# Side-chain variation at a nanobody interface with a DUF4369 protein

## The target and its site

The target was a DUF4369 domain-containing protein. Its site comprised several helices, a loop running between two of them, the C-terminal tail and a small region of strands.

Target sequence: MKKSIIAFTVLALLASCSKKESAADNLHLTGNIKGLKTGTLYIQRIVDTSLVAIDSVKIDGNAAFERDIKLESPEMLYLFLDRGVTNSLDNNILFFAEPGNINIDTNLDNFISSAKITGSKNQELFEEYKKVNSRFIDENLSMVEARFKAIKRQDQKAIDSIDAKQQSNIKRKYLYATNFAINNKDHEVSPYIALAEIYDINIKFLDTIQKSMTPKVAQSLYGKKLTKYVADIKKEEQKTPAAAE

Starting nanobody sequence: QLQLQESGPGLVKPSETLSLTCTVSGGSVSRVGYYWGWIRQPPGKGLEWIGHINSLGYRSYNPSLENRVTISVDTSKNQFSLKLSSVTAADTAVYYCARLRRKPDGDFGAYLDYRGQGTLVTVSS

Predicted starting complex, target first:
């Protein structure tokens, strides 16, 4: 009885070795690039301010691709298409990778704008963020055009009114991103937005986002990066106060 | 003393890629709290922000250009770069690299604290 239990425990420990094997590759990435006949897809990440390829797929007649990837943490990755032209760096699709099954479908003619990404909650939240964020961008572009016309007709009252609206739009855009990050503090997209979208906001807002993170998010790649970034900014600003000019 | 110097071809053909490098001396592209960016001025027009990159490699681009713009940093050479794809005559401008930092009296945005001398890039057949 006890010897049989020990043998069963040893078999359970040998089965536990499979935990390491199952954690080696934890993202199954699939996709299709309609119209692509030849080229190389690179999967890239940011390493020390540079984009570094972590995997590649040669496309030779089959526009569908499939890769198994190891992620240490949920991470924004770049799907780069190189077709052998002078500069292929313009074909980057951002996708928020996380463990599981992610699919990316697009077409060659509209590689970025037609991309449809499924299978990532962080990606879904990031797309929700971008949908609202794009409205602030569109409002600003409309006001730039209106301001240019007001300058041409020498309408100073209109110029002053547009300038006030632009300032309000900028404030609302930054505060939206801040609130989105706080409201999604249990997802890695939260510290990502802080680092990637609003890193130049007043440190008080970044400090609030950093402190709001759940323990899981705080220990993630972007959670650790945000914690370090906030600490480093506070130290730098003590040594080199921002210029008044 | 911080200095920023643009380099790259002054003439680019339509549909090709404009590529510029900024060499930084007297400071580090890795210094936290600073952003490295590009602005341009088309002939007879005002300044246009192109984009910038922070010390962690995250990028912010002008929405009107973002599908054509890539900004990169090479910390080993203390340089940052601009690539603007599919250029047209409308991309003819004086291009400046710049260092930016957080506005001291505001909650949002950045301001330019150093700018390079500028380099004219002409897009022409």
């Amino acid at each position: 009885m006890k010897k049989s239990i020990i043998a069963f425990t040893v078999l359970a420990l040998l089965a536990s070795c499979s935990k390491k094997e199952s954690a080696a590759d934890n993202l199954h990435l699939t996709g299709n690039i309609k119209g692509l006949k030849t080229g190389t897809l690179y999967i890239q990440r940011i390493v020390d301010t540079s984009l570094v390829a972590i995997d590649s797929v040669k496309i030779d007649g089959n526009a569908a691709f499939e890769r198994d990837i190891k992620l240490e943490s949920p991470e924004m990755l770049y799907l780069f298409l190189d077709r052998g032209v002078t500069n292929s760096l313009d074909n980057n699709i951002l996708f928020f990778a996380e463990p599981g099954n992610i699919n990316i479908d697009t077409n060659l003619d509209n590689f970025i704008s037609s991309a449809k990404i499924t299978g990532s909650k962080n990606q879904e939240l990031f797309e929700e963020y971008k949908k609202v964020n794009s409205r602030f961008i569109d409002e600003n572009l409309s006001m730039v055009e209106a301001r240019f016309k007001a300058i041409k007709r020498q309408d100073q009252k209109a110029i002053d009114s547009i300038d006030a609206k632009q300032q309000s739009n900028i404030k609302r855009k930054y505060l939206y991103a801040t609130n989105f990050a706080i409201n999604n503090k249990d997802h890695e997209v939260s510290p990502y937005i802080a680092l990637a979208e609003i890193y130049d906001i007043n440190i008080k807002f970044l400090d609030t986002i950093q402190k709001s993170m759940t323990p899981k998010v705080a220990q993630s790649l972007y959670g650790k990066k945000l914690t370090k970034y906030v600490a480093d900014i506070k130290k730098e600003e003590q040594k080199t106060p921002a210029a008044a000019e | 003393q911080l200095q920023l110097q643009e380099s790259g071809p002054g003439l680019v053909k339509p549909s090709e890629t404009l590529s510029l490098t900024c060499t930084v001396s007297g400071g580090s592209v890795s210094r936290v709290g600073y952003y490295w960016g590009w602005i341009r001025q088309p002939p007879g027009k005002g300044l246009e922000w192109i984009g910038h990159i922070n010390s962690l490699g995250y990028r912010s681009y002008n929405p009107s250009l973002e599908n054509r713009v890539t900004i990169s940093v090479d910390t080993s050479k203390n340089q940052f770069s601009l690539k603007l794809s599919s250029v047209t005559a409308a991309d003819t401008a004086v291009y400046y690299c710049a260092r930016l930092r957080r506005k001291p009296d505001g909650d949002f945005g950045a301001y330019l604290d150093y700018r390079g001398q500028g380099t004219l890039v002409t897009v022409s057949s």

All structures and outcomes here were computed by a structure prediction model, and real binding may differ. Residues are numbered sequentially along each chain, without an antibody numbering scheme. Each candidate carried edits to the binder, in or around its recognition loops (CDR1 to CDR3), and was compared with the parent sequence, meaning the best design up to that point.

## CDR2 and the arginines of CDR3

The first candidate was N54L+G57N+D107H. Binder Asn54 had hydrogen-bonded to the backbone of target Leu195, Gly57 had grazed target Ile46 and Thr49, and Asp107 had formed a salt bridge with target Lys204. The combination was predicted to be strongly harmful. The binder could no longer be placed reliably, so there were no new contacts to interpret. Leucine cannot make asparagine's side-chain hydrogen bond, which may have contributed.

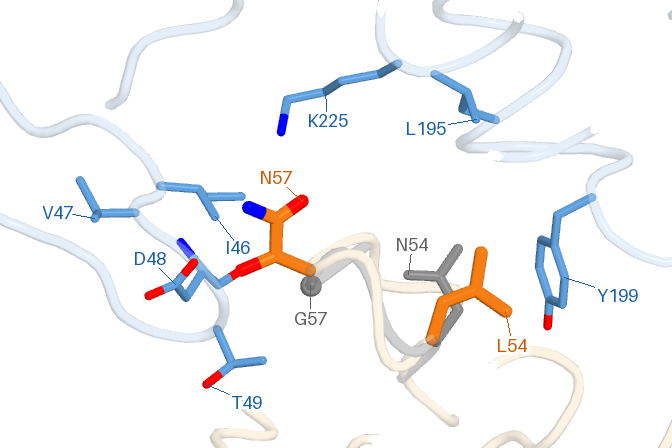
Edits N54L and G57N near target Thr49, Leu195 and Tyr199, with old side chains in gray, new ones in orange and target residues in blue. Each close-up shows one of several predicted models, with close polar atoms joined by dashes; the description keeps to bonds found in a majority of the models.

In G57H+Y58I+R59V, two lightly engaged binder residues changed along with Tyr58, which had rested against target Ile46, Tyr192, Leu195 and Ala196. This candidate was also predicted to be very harmful. His57 bonded to the backbone of target Asp48, but Ile58 reached only Leu195 and Ala196, and Val59 had no lasting partner. Poorer coverage of this largely hydrophobic patch possibly outweighed the added bond.

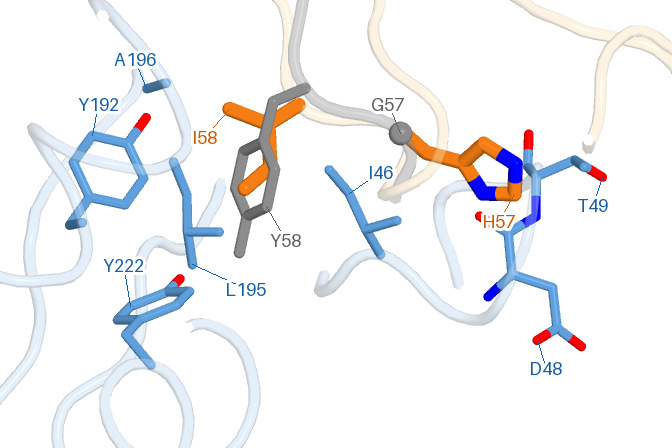
Edits Y58I and G57H among target Ile46, Asp48, Tyr192, Leu195 and Ala196.

R59F alone replaced an arginine that had only brushed target Ile46, Thr49, Leu51, Ala196 and Tyr199. The predicted effect was harmful. Although Phe59 settled against target Tyr78, a rigid, bulky ring may have fitted poorly at this edge of the interface.

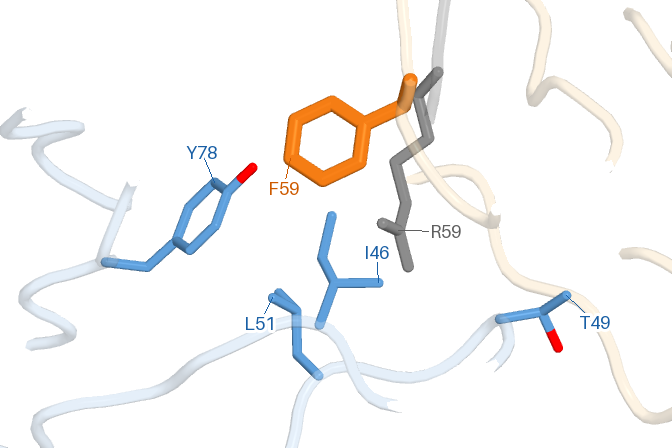
Edit R59F beside target Ile46, Thr49, Leu51 and Tyr78.

R31S+Y58N+R102F involved all three loops. Besides the packing residue Tyr58, it replaced binder Arg31 and Arg102, which had formed salt bridges with target Glu236 and Glu237, respectively. Together the edits were predicted to be strongly harmful, and no dependable binding arrangement emerged. Removing charge pairing and an aromatic contact at once probably left too little to orient the binder.

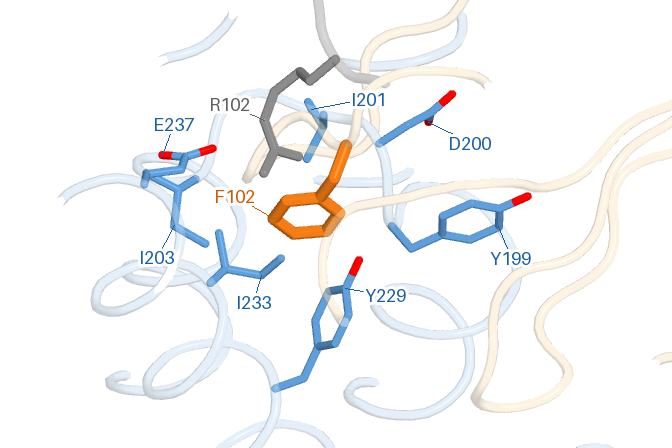
Edit R102F, with the candidate laid onto the parent's pose, near target Asp200, Ile201, Ile233 and Glu237.

Next came Y34K+N54E+R102Y. Binder Tyr34 had lain at the margin of target Glu236 and Thr240, Asn54 had touched target Leu195 and Tyr199, and Arg102 had run along the target loop from Asp200 to Asn202. The prediction was again very harmful, with the binder's position left uncertain. Glutamate cannot donate a hydrogen bond as asparagine does, and tyrosine lacks arginine's positive charge, so either loss could have mattered.

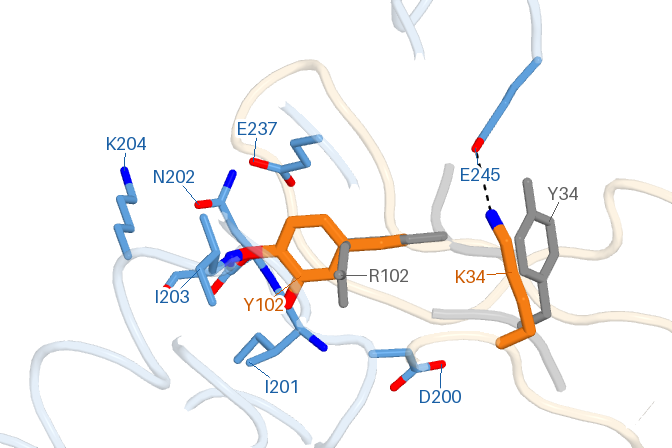
Edits R102Y and Y34K with target Asp200, Ile201, Asn202 and Glu237.

Binder Arg101, altered by R101L, had hydrogen-bonded to the backbone of Thr240 and leaned on Ala242 in the target's tail. This single edit was predicted to be strongly harmful. Leu101 found no consistent contact, and binder Asp107 came away from target Phe205. Holding the tail apparently called for a long side chain able to donate a hydrogen bond.

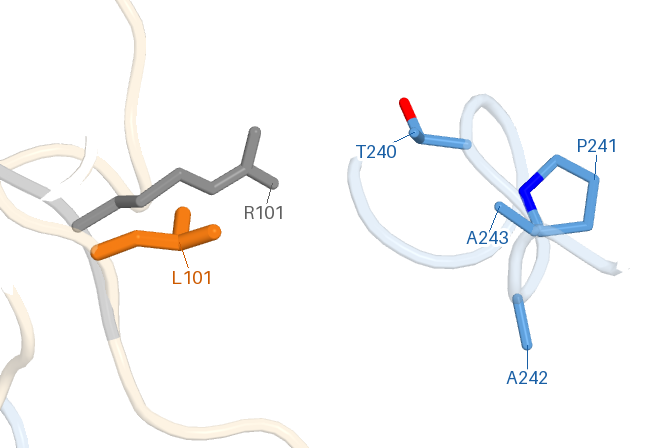
Edit R101L beside target residues Thr240 to Ala243.

R59A shortened the arginine that had loosely bordered target Ile46, Thr49 and their neighbors. It was predicted to be helpful, and the candidate became the parent sequence. Ala59 itself hardly met the target, but binder His52, Tyr58 and Ser60 gained backbone hydrogen bonds to target Tyr199. A small side chain probably let CDR2 seat better around that tyrosine, offsetting losses in CDR3 that included the salt bridge from Asp107 to target Lys204.

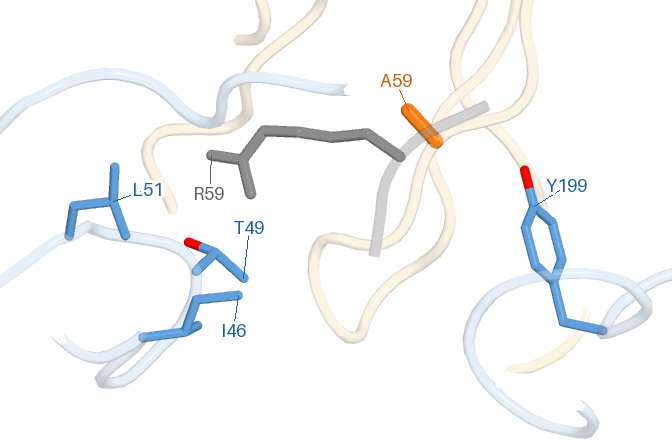
Edit R59A near target Ile46, Thr49, Leu51 and Tyr199.

## CDR1 and CDR3 along the target helices

G33L added a side chain where binder Gly33 had scarcely reached target Ile233. The edit, predicted to be helpful, was carried forward. Leu33 lay against target Ile233, Glu236 and Glu237, although binder Arg102 lost its salt bridge to the last of these. Leucine likely filled vacant space along the helix, where even glutamates offer nonpolar carbon atoms for packing.

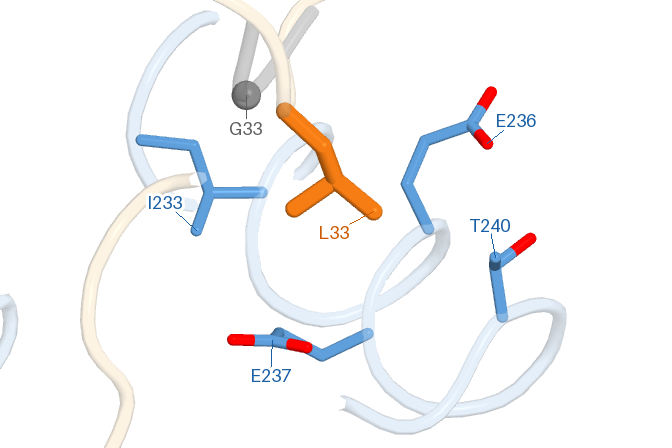
Edit G33L facing target Ile233, Glu236, Glu237 and Thr240.

Before R31T+L56W+R102N, binder Arg31 had paired with target Glu236, Leu56 had touched target Tyr229, and Arg102 had bonded to the backbone of target Tyr199 and Ile201. The set was predicted to be very harmful. Trp56 extended its packing to target Leu195, but Thr31 disengaged and Asn102 only skimmed the loop. Asparagine may have been too short to replace the arginine's bonds, though its effect was not isolated.

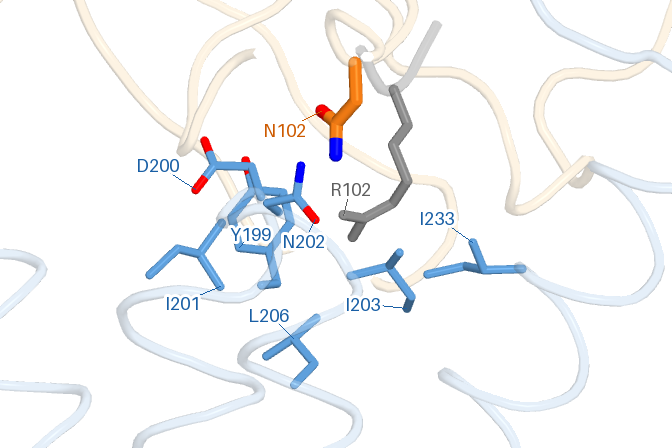
Edit R102N alongside target residues Tyr199 to Ile203 and Ile233.

R101N+R102A+F108Y changed the binder arginines that had engaged the target's tail and loop, together with Phe108, which had nestled among target Ile170, Lys171, Tyr174 and Ile201. A strongly harmful effect was predicted, and the binder adopted a different pose. Tyr108 still occupied much the same patch, whereas Asn101 had no stable partner and Ala102 merely rested on target Asp200. Loss of the arginines was a plausible cause, consistent with R101L.

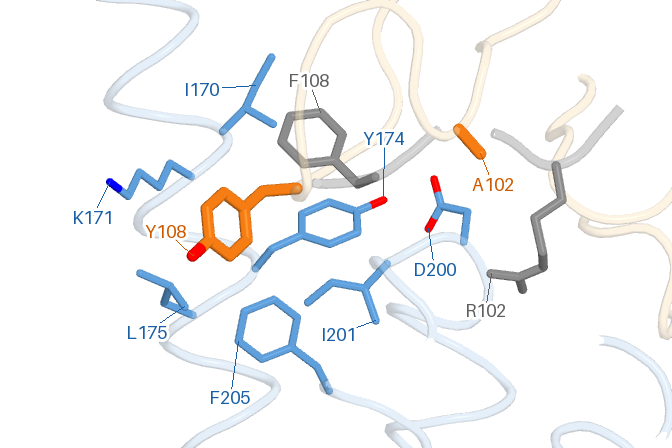
Edits F108Y and R102A with target Lys171, Tyr174, Asp200, Ile201 and Phe205.

R31T+Y35F+F108Y again replaced binder Phe108 and Arg31, the partner of target Glu236 and Thr240, this time with Tyr35, which had lain against target Tyr199 and Asp200. The combination was predicted to be helpful, and all three edits entered the parent sequence. Phe35 and Tyr108 kept their predecessors' neighbors, while Thr31 stood clear. Elsewhere, binder Asn54 regained its bond to target Leu195, and Asp107 its contact with target Phe205. A subtle reseating may explain the gain, which could not be assigned to one edit. The result also suggested that R31T and F108Y had not driven the earlier losses.

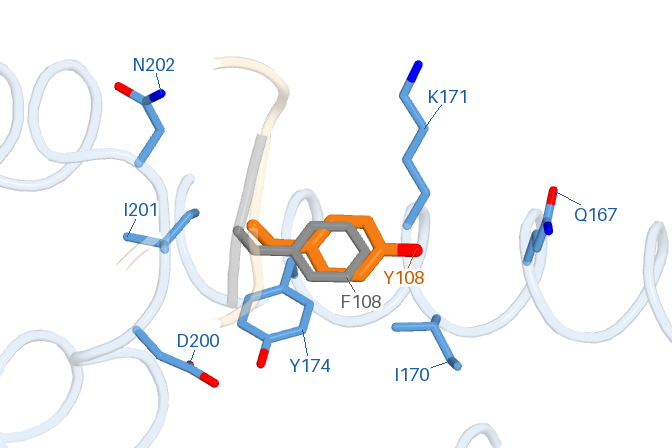
Edit F108Y among target Ile170, Lys171, Tyr174 and Ile201.

Y34V replaced a tyrosine in only glancing contact with target Thr240. It was predicted to be harmful. Val34 made no persistent contact and, despite some gains nearby, binder Asn54 and Arg101 lost their hydrogen bonds to the target backbone. The ring may have supported the surrounding binder loops.

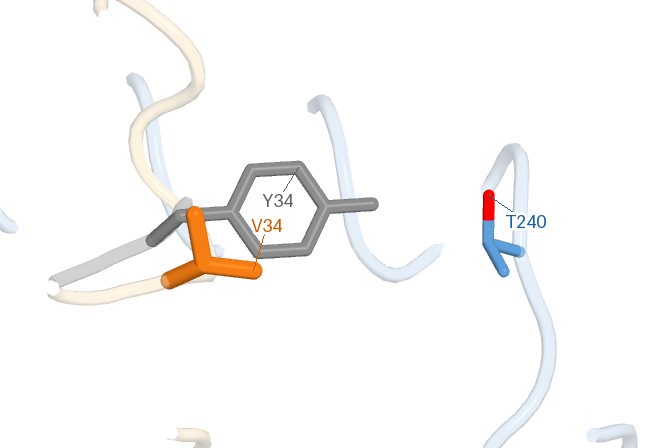
Edit Y34V near target Thr240.

D107K reversed the charge of an aspartate that by then had salt bridges to target Lys171 and Lys204 and a backbone bond to target Asn202. The reversal was predicted to be harmless, leaving the candidate about level with the parent sequence, which was retained. Lys107 had no regular partner, while binder His52 and Ser60 gained hydrogen bonds to target Asp200 and Tyr199, respectively. These may have compensated, or the salt bridges may have contributed little.

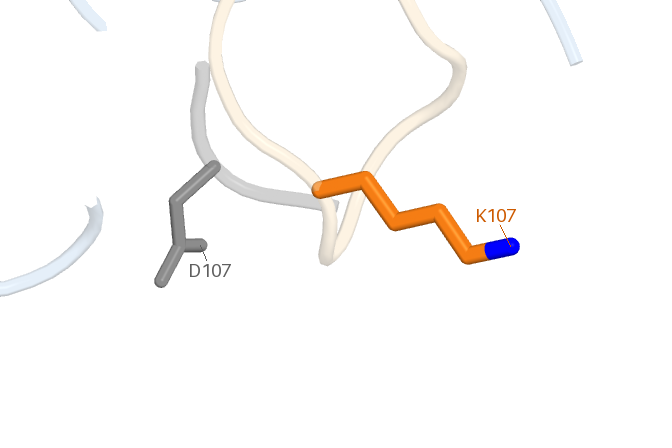
Edit D107K, with the old binder laid onto the new pose and no target residue close enough to draw.

## CDR2 and CDR3 around the target loop and tail

In G57T+A59L+P104L, the outgoing binder residues were Gly57, close to target Thr49, Ala59, at the fringe of target Ala196 and Tyr199, and Pro104, resting on target Ala242. The edits were predicted to be strongly harmful. Thr57 packed against target Thr49 and Leu104 added target Glu237, yet binder Asn54 lost its bond to target Leu195. Renewed bulk at position 59 could have unseated CDR2, although replacing glycine and proline could also have reshaped the loops.

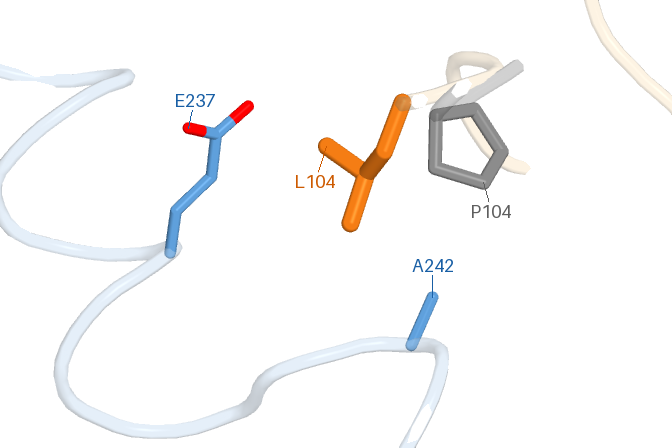
Edit P104L beside target Glu237 and Ala242.

A59G removed the methyl group from the alanine lying next to target Ala196 and Tyr199. Its predicted effect was very harmful. Gly59 had the same faint contacts, so these did not explain the result, but binder His52 parted from target Asp200 and Asn54 lost its bond to target Leu195. Glycine's flexibility may have loosened a segment that alanine held in shape without crowding it.

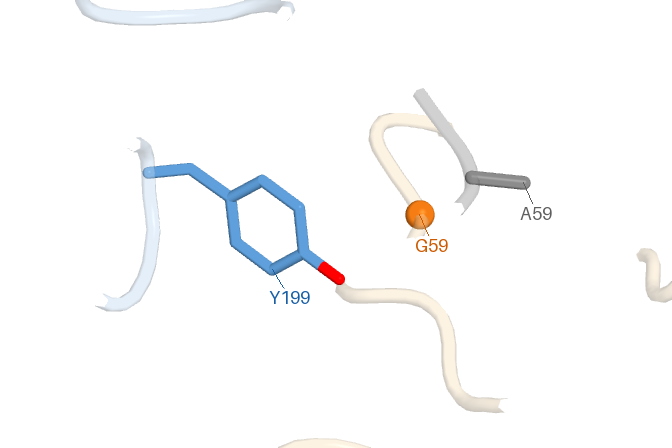
Edit A59G next to target Tyr199.

V32I+H52F+R102K altered binder Val32, set against the target helix from Tyr229 to Glu236, His52, hydrogen-bonded to target Tyr199, and Arg102, bonded to target Tyr229 and the backbone of Tyr199 and Ile201. This candidate was predicted to be strongly harmful. Ile32 lost target Ile233, and Phe52 only packed against Tyr199. Lys102 paired with target Glu237 but, of the arginine's hydrogen bonds, kept just that to Ile201. Binder Tyr58 and Ser60 also lost their bonds to target Tyr199, so disruption of that network was the likely cause.

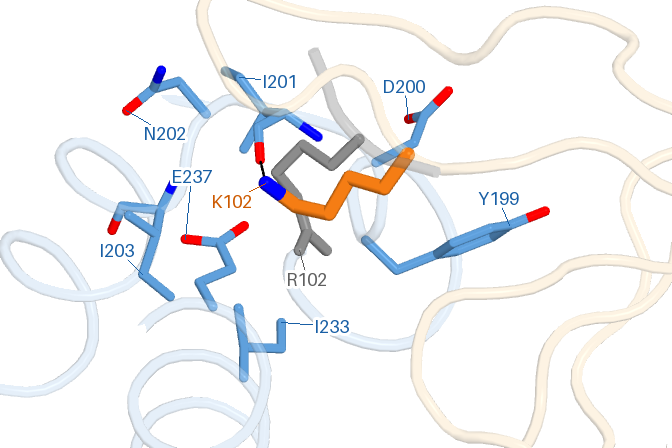
Edit R102K with target Tyr199, Asp200, Ile201, Ile233 and Glu237.

G106E placed an acidic side chain where a glycine had hydrogen-bonded through its backbone to target Asn202. The edit was predicted to be harmless but offered no clear gain, and it was not kept. Glu106 preserved the bond, and binder Pro104 gained one to the same asparagine. A backbone contact presumably depended little on the side chain.

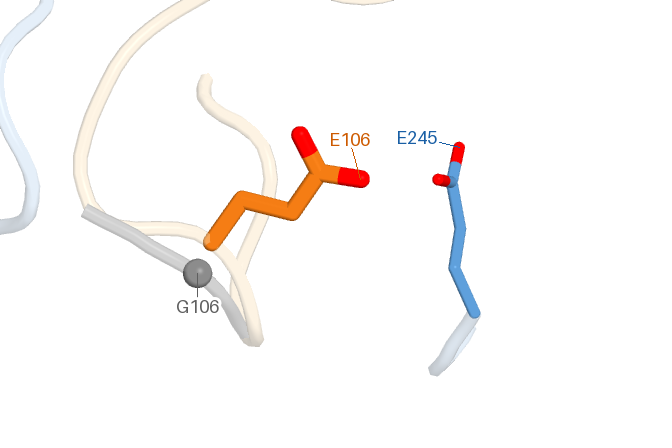
Edit G106E near target Glu245.

## The interface as a whole

The best design carried R31T+G33L+Y35F+R59A+F108Y. It was predicted to be far better than the starting nanobody, and its interface was modelled with confidence.

Final sequence: QLQLQESGPGLVKPSETLSLTCTVSGGSVSTVLYFWGWIRQPPGKGLEWIGHINSLGYASYNPSLENRVTISVDTSKNQFSLKLSSVTAADTAVYYCARLRRKPDGDYGAYLDYRGQGTLVTVSS

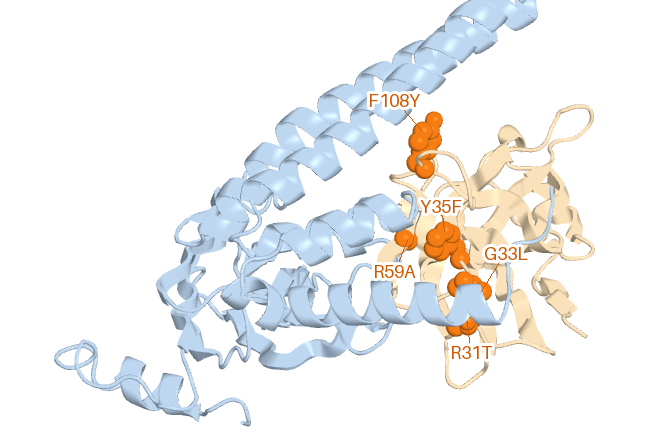
The whole final complex, with the target in pale blue, the binder in pale orange and side chains that differ from the start as orange spheres.

The predictions favored a binder that surrounded target Tyr199, using an aromatic ring at position 35, hydrogen-bonding side chains at His52 and Asn54, and the broad ring of Tyr58. Alanine suited binder position 59 better than arginine, phenylalanine or glycine. In CDR1, hydrophobic Val32 and Leu33 covered the target helix bearing Glu236, while Tyr34 seemed to help indirectly.

In CDR3, the predictions favored Arg101 for the target's tail, Arg102 for the backbone of its loop, and an aromatic residue at position 108 against target Tyr174 and Ile201. Among these, only Arg101 was tested alone, although every candidate lacking Arg102 fared much worse. The evidence for binder positions 35, 52, 54 and 58 likewise came from combined edits, while positions 31, 106 and 107 tolerated the replacements tried. On these predictions, the changes to avoid were bulk or glycine at position 59, removal of Arg101 or Arg102, and edits that gained peripheral packing at the expense of the hydrogen bonds around target Leu195 and Tyr199.